# Designing a minibinder against an Oceanisphaera cation transporter

This site on a cation transporter from Oceanisphaera poses a mixed chemical problem. Methionines, leucines and other nonpolar side chains lie across its strands and loops, interspersed with charges and backbone groups that need partners once water is displaced. A binder has to cover the first kind while satisfying the second.

The target sequence, possibly one domain of the protein: MITLTRLLAETSKVDRLVIQSHDMCMYLVELTLAGKPEVLAGEDGRPRVFRSIEHIKEALAELEVAGAVLVQHSPYHEMIGLAEESVPPLELDIVWPARQLG

The starting minibinder, 80 residues long: SNRERLLKILISGLKAAYYGFKYAGYRKAAIKAFKNMSEEELDKLWDEYIEKYKDDLTEKSFNMLKKRHKILKEFVKENQ

The two are predicted to dock like this:
Amino acid sequence: MITLTRLLAETSKVDRLVIQSHDMCMYLVELTLAGKPEVLAGEDGRPRVFRSIEHIKEALAELEVAGAVLVQHSPYHEMIGLAEESVPPLELDIVWPARQLG
Amino acid sequence: SNRERLLKILISGLKAAYYGFKYAGYRKAAIKAFKNMSEEELDKLWDEYIEKYKDDLTEKSFNMLKKRHKILKEFVKENQ
Repeated sequence: MITLTRLLAETSKVDRLVIQSHDMCMYLVELTLAGKPEVLAGEDGRPRVFRSIEHIKEALAELEVAGAVLVQHSPYHEMIGLAEESVPPLELDIVWPARQLG
Repeated sequence: SNRERLLKILISGLKAAYYGFKYAGYRKAAIKAFKNMSEEELDKLWDEYIEKYKDDLTEKSFNMLKKRHKILKEFVKENQ
């Protein structure tokens, strides 16, 4: 894991950003930094929860992001009574704003 | 809430629309989940979902989701 404070102090470029969504209002962020995957953490050492994609974009505005994906999980079998049949989550390419310095 | 549950089921249905030829269980589940929903009601649920993400999606991803929504409506219509 890496905190937002450390990420912004030590990193200028993110190779890949993955936004993990299990519902419409709770988002976790994973980053690939020089080929190494990291989970974005809060100062408490737990994964940082964001409430919107726009909030994530604001928090990471100083970074150059090479590519970003929203992954939407669905508890399909739990929600509608299907067996444990597994299908990949929905992956959506998202527009990422240009790096904002200062 | 019941609305939030329906939106999660919509996400499952959009996923299932892509995989419906391989995974008959997903097609049947989508039909069951939306069996009492008119096409108009399904379109309103879709509009709510897309309004949340439209400014974040690439045109390619948006167009892919539109195709899945159309397929999902066809699945539901076939059972009415």

Every structure here, and every verdict on whether a change helps, hurts or preserves binding, is computed rather than measured. Each step modifies the running best, initially the starting design, and substitutions always refer to the binder.

1. With p.Ile9Asn and p.Ser12Ile, predicted affinity falls sharply. Binder Ile9 originally rests against target Met79, while Ser12 hydrogen-bonds to target Ser74. The variant has no reliable pose, but putting a polar group at a greasy contact and deleting a bonded hydroxyl could both be costly.

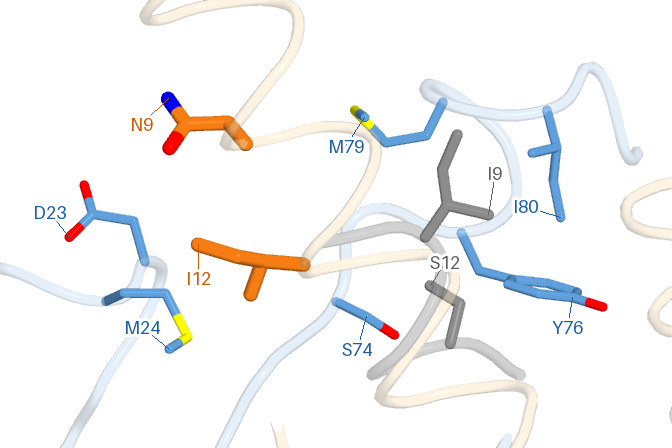
Substitutions p.Ser12Ile and p.Ile9Asn on the earlier pose, with old side chains gray, new ones orange, and target residues, including Ser74, Tyr76 and Met79, blue. These views use one predicted model apiece and draw its polar contacts as dashes; the description keeps to bonds found in a majority of the models.

2. Combining p.Arg5Gln, p.Asp56Gly and p.Leu57Phe comes out far behind in the prediction. In the running best, Asp56 forms a salt bridge with target Lys57, and binder Leu57 meets target Leu92. Glycine cannot keep that bridge and may loosen the helix, though the variant's placement is too uncertain to tell.

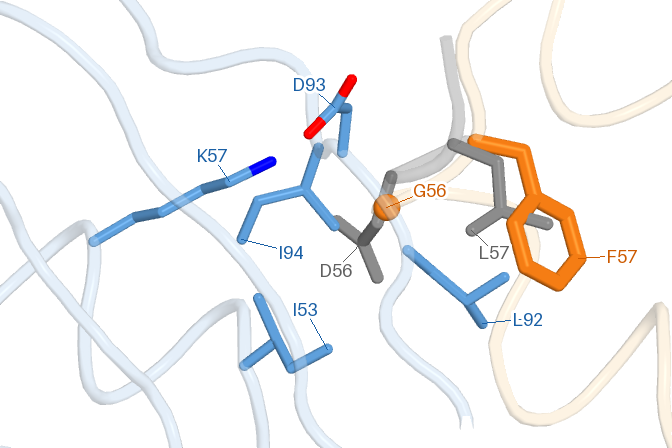
Substitutions p.Asp56Gly and p.Leu57Phe on the earlier pose, near target Ile53, Lys57 and Leu92.

3. Predicted affinity drops steeply with p.Ser12Ala, p.Tyr23Ile and p.Leu57Met. No dependable complex emerges. Alanine lacks the hydroxyl that bonds to target Ser74, but disturbing binder Tyr23 against target Val87, or Leu57 against target Leu92, might matter as much.

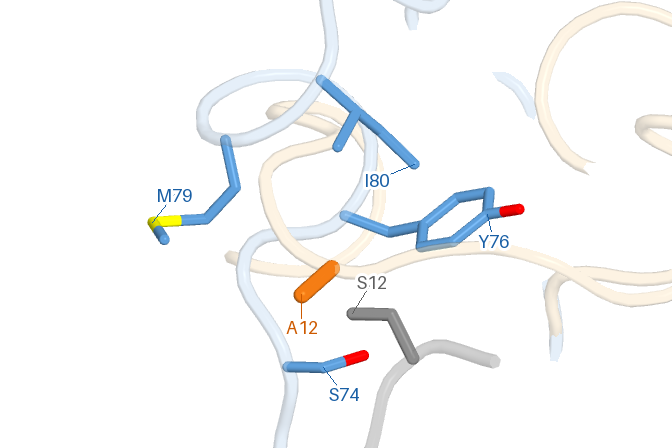
Substitution p.Ser12Ala on the earlier pose, beside target Ser74 and Tyr76.

4. The pair p.Lys15Tyr and p.Tyr26Gly comes out behind in the prediction. Both original residues touch target Val87, and binder Tyr26 also engages target Tyr76. Afterwards Tyr15 has no steady partner and Gly26 only grazes the target. The pose shifts, breaking the bond from binder Ser12 to target Ser74, and new contacts elsewhere apparently fail to compensate.

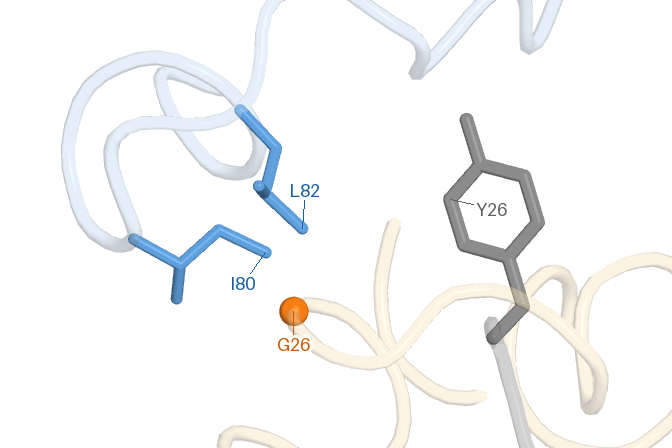
Substitution p.Tyr26Gly near target Ile80 and Leu82, with the old binder laid onto the new pose.

5. After p.Arg5Ile and p.Ala30Gly, predicted affinity falls a long way. Binder Arg5 only brushes target Met79, while Ala30 bonds through its backbone to target Tyr76. Glycine might destabilize that helix, but without a trustworthy new pose the cause stays open.

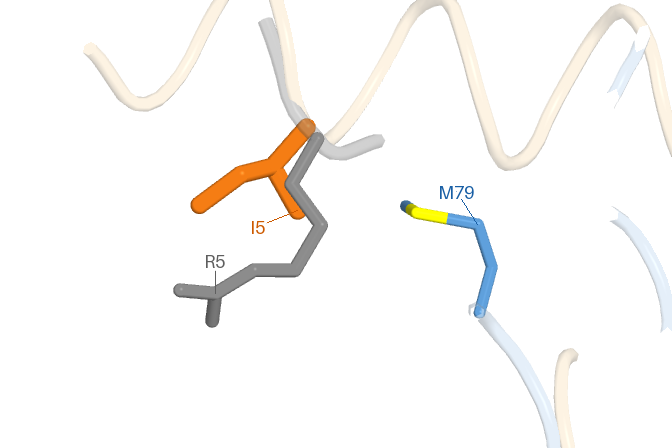
Substitution p.Arg5Ile on the earlier pose, beside target Met79.

6. Introducing p.Lys52His and p.Asp56Arg lowers predicted affinity greatly. Binder His52 still touches target Met24 but loses lysine's hydrogen bond to its backbone. Arg56 trades the salt bridge with target Lys57 for one with Glu54, and binder Tyr49 and Tyr53 each lose some packing. The new charge pair seems a poor exchange for the original network.

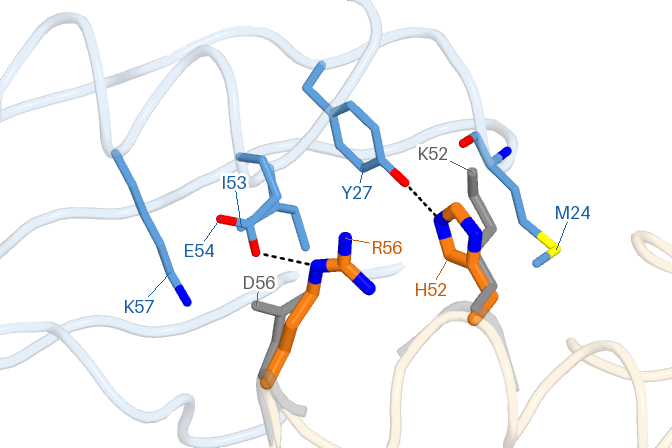
Substitutions p.Asp56Arg and p.Lys52His with target Met24, Glu54 and Lys57.

7. The prediction puts p.Arg5Glu, p.Ala33Tyr and p.Leu65Phe far behind. Binder Leu65 normally sits against target Leu92, whereas Arg5 and Ala33 make little or no contact. The larger aromatic rings may crowd their surroundings, although the variant cannot be placed with confidence.

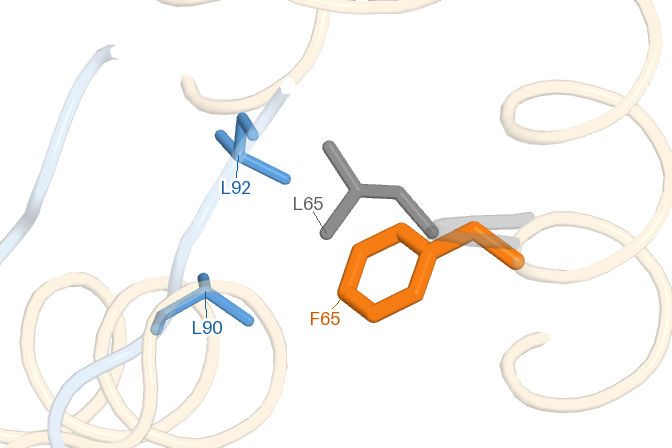
Substitution p.Leu65Phe on the earlier pose, near target Leu90 and Leu92.

8. With p.Glu4Tyr and p.Ala16Trp, predicted affinity plunges. Replacing binder Glu4 removes a like charge near target Asp23, which looks helpful, yet no convincing pose results. Binder Ala16 just reaches target Tyr76, and tryptophan may be too large for that space.

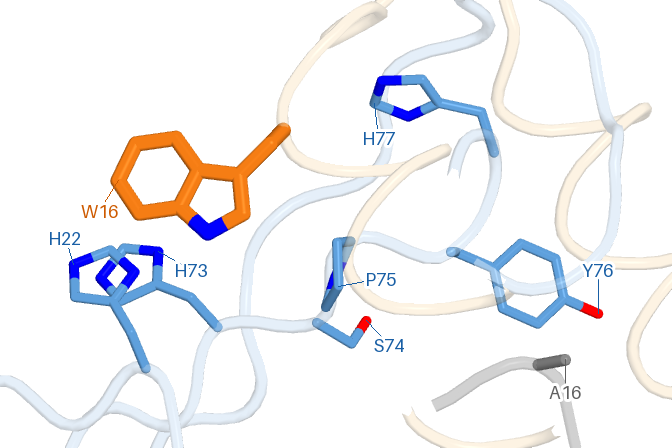
Substitution p.Ala16Trp on the earlier pose, near target Ser74, Pro75 and Tyr76.

9. Together, p.Ser12Tyr, p.Tyr49Asn and p.Asp56Val finish far behind in the prediction. The original residues make polar links to target Ser74, Gln72 and Lys57, respectively. Disrupting them all at once plausibly explains why the variant finds no clear binding arrangement.

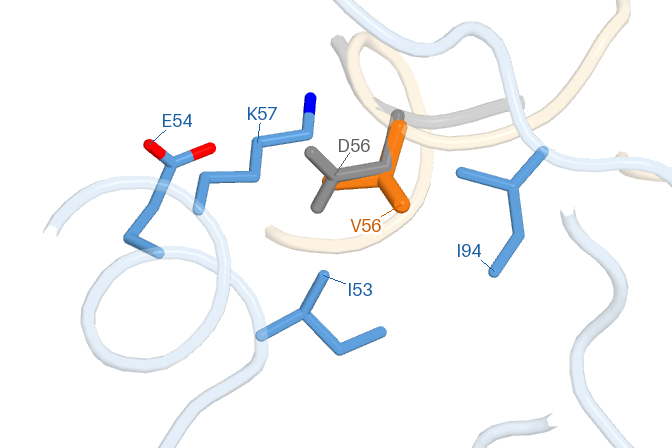
Substitution p.Asp56Val with target Ile53, Glu54 and Lys57.

10. A large fall in predicted affinity follows p.Ile9Tyr and p.Ser61Arg. Binder Ile9 meets target Met79, and Ser61 tucks against target Leu92 while bonding to the Asp93 backbone. The new contacts are uncertain, but long arginine is unlikely to reproduce serine's close fit.

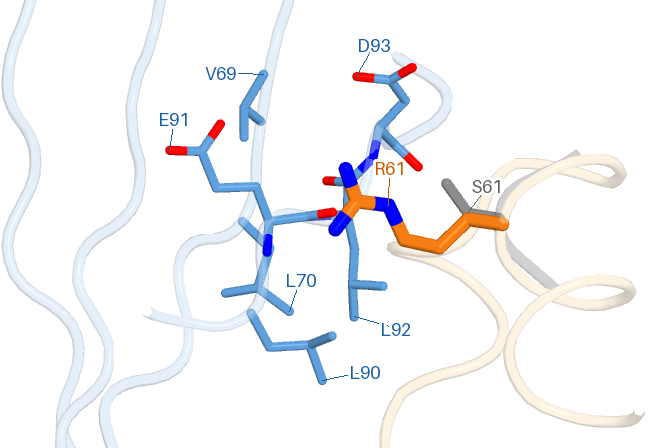
Substitution p.Ser61Arg on the earlier pose, near target Leu70, Leu92 and Asp93.

11. For p.Ile11Leu, p.Ala29Leu and p.Asp56Glu, predicted affinity falls heavily. Binder Ile11 contacts target Gln72, Ala29 contacts target Tyr76 and Ile80, and Asp56 pairs with target Lys57. Each substitution preserves chemical class, so the absence of a credible pose suggests that length and shape matter too.

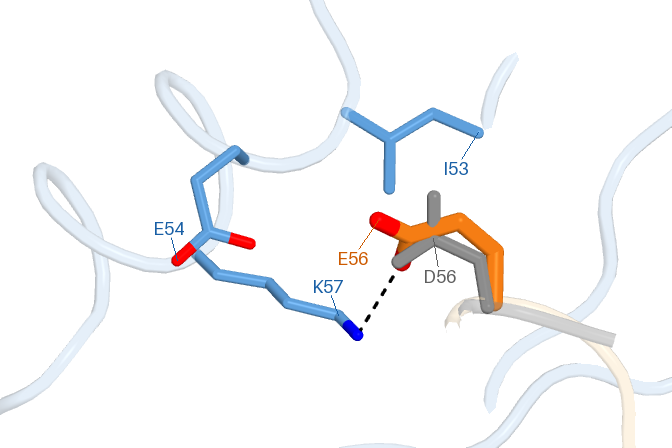
Substitution p.Asp56Glu with target Ile53, Glu54 and Lys57.

12. The variant with p.Gly25Glu and p.Ser61Asp lands far behind in the prediction. Its pose is unresolved. Binder Gly25 originally skims target Leu82, while aspartate in place of Ser61 could lose the backbone bond to target Asp93 and repel its side chain.

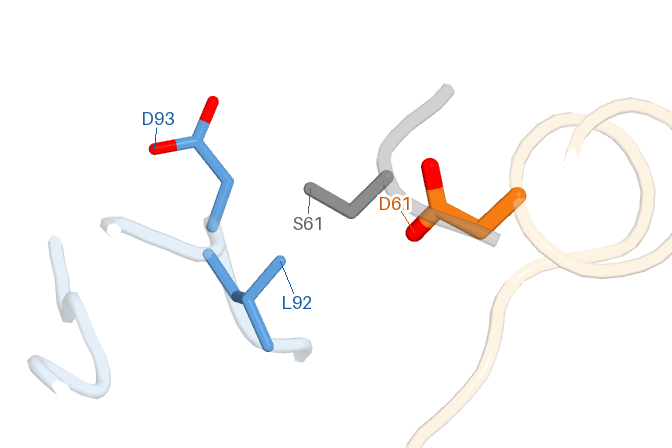
Substitution p.Ser61Asp on the earlier pose, beside target Leu92 and Asp93.

13. With p.Lys22Arg, p.Gly25Lys and p.His69Tyr, predicted affinity rises. Binder Lys25 now lies against target Leu82, probably using its hydrocarbon stem, while positions 22 and 69 still lack steady target contacts. Binder Lys15 gains packing with target Leu90, and Thr58 switches from target Ile94 to Val95. No substitution can be credited alone, and all three enter the running best.

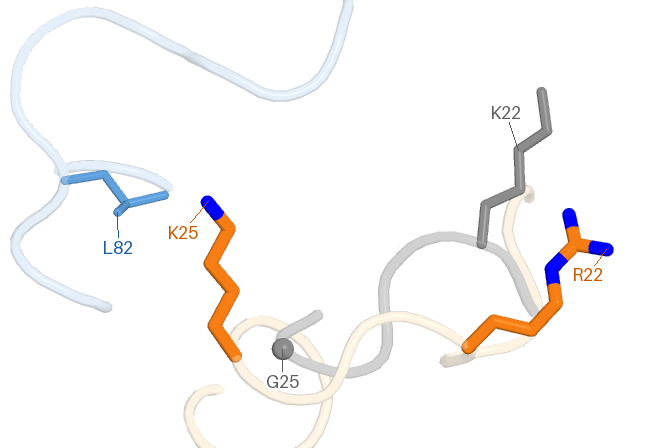
Substitutions p.Gly25Lys and p.Lys22Arg with target Leu82.

14. Adding p.Gly13Val, p.Lys15Tyr and p.Ile50Met sends predicted affinity sharply down. Binder Lys15 bonds to target Ser74 and the Val87 backbone. Tyr15 keeps the nearby packing but bonds to the target Pro88 backbone instead. That exchange may hurt, as might folding effects at binder positions 13 and 50, neither of which steadily touches the target.

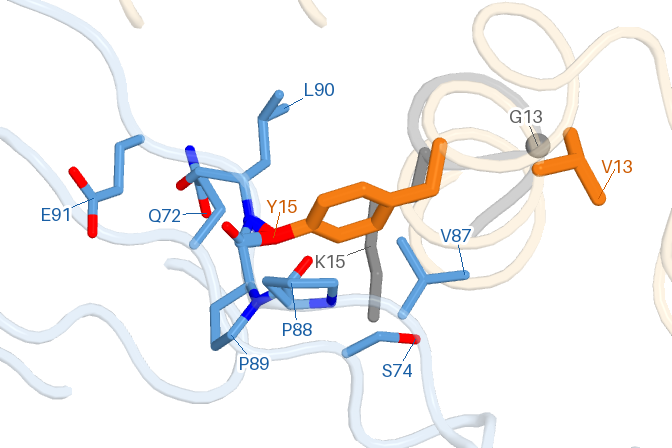
Substitutions p.Lys15Tyr and p.Gly13Val with target Ser74, Val87, Pro88 and Leu90.

15. Predicted affinity holds roughly level with p.Phe21Lys and p.Glu40Lys. Neither position has a lasting target contact before or after, which fits the result despite some extra packing elsewhere. The running best stays as it is.

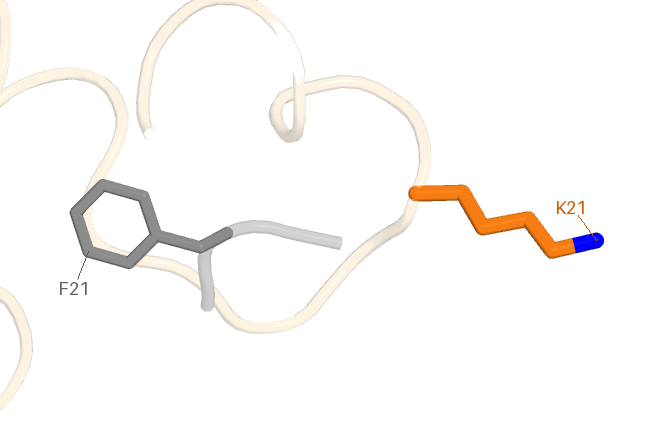
Substitution p.Phe21Lys, with the old binder laid onto the new pose and no target residue close enough to draw.

16. Pairing p.Thr58Tyr with p.Leu65Met comes out far behind in the prediction. Binder Thr58 bonds backbone to backbone with target Asp93, and Leu65 covers target Leu92. No firm pose remains. Threonine's branched shape may support the backbone pairing better than tyrosine, though the methionine could also contribute.

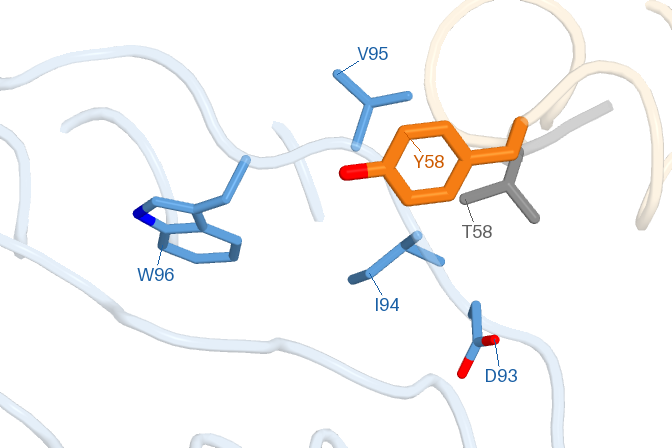
Substitution p.Thr58Tyr with target Asp93, Ile94, Val95 and Trp96.

17. The design with p.Tyr26Gly and p.Lys35Gly comes out ahead in the prediction, and both substitutions are kept. Binder position 26 gives up packing with target Tyr76 and Val87 and only brushes Glu78 through Gly81, while position 35 has no steady contact either way. Binder Lys8, Lys15 and Ala16 gain target Tyr76, Ile80 and Met79, respectively, though Lys15 loses Val87 and Ala29 loses Ile80. Removing the ring may let this target segment settle differently. Because p.Tyr26Gly also appears in the losing step 4, its effect may depend on its company, perhaps on retaining Lys15.

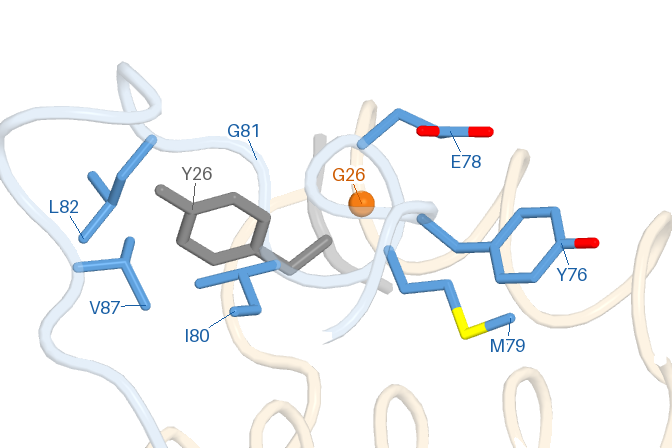
Substitution p.Tyr26Gly with target Tyr76, Glu78 through Leu82, and Val87.

The overall best is the design from step 17, far ahead of the start in the prediction and with a confidently modelled interface. It carries p.Lys22Arg, p.Gly25Lys, p.Tyr26Gly, p.Lys35Gly and p.His69Tyr.

Its sequence: SNRERLLKILISGLKAAYYGFRYAKGRKAAIKAFGNMSEEELDKLWDEYIEKYKDDLTEKSFNMLKKRYKILKEFVKENQ

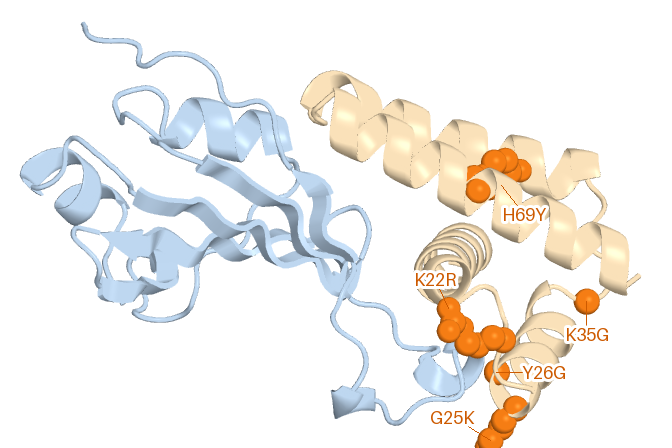
The final complex, with the target pale blue, the binder pale orange and side chains that differ from the start as orange spheres.

The predictions favor a binder that holds both the target's strands and its segment from Ser74 to Leu90. Since substitutions always come in groups, individual preferences remain inferences. Along the binder's first helix, they point to nonpolar Ile9 and small Ala16 against target Met79, a small hydroxyl at position 12 for target Ser74, and lysine at 15 beside target Ile80, Pro89 and Leu90. Binder Tyr19 and Tyr23 cover target Leu82, and position 26 can do without its ring in this setting.

Across the rest of the interface, the favored design keeps Tyr49 and Tyr53 to pack on target Met24 and bond to Gln72, Lys52 for the target Met24 backbone, and a short acid at 56 for target Lys57. Compact Thr58 and Ser61 bond to the target Asp93 backbone, while binder Leu57 and Leu65 cover target Leu92. The predictions argue against stripping these polar links or adding bulk at binder positions 12, 16, 58 and 61, and they leave the most room for change at the edges of the interface.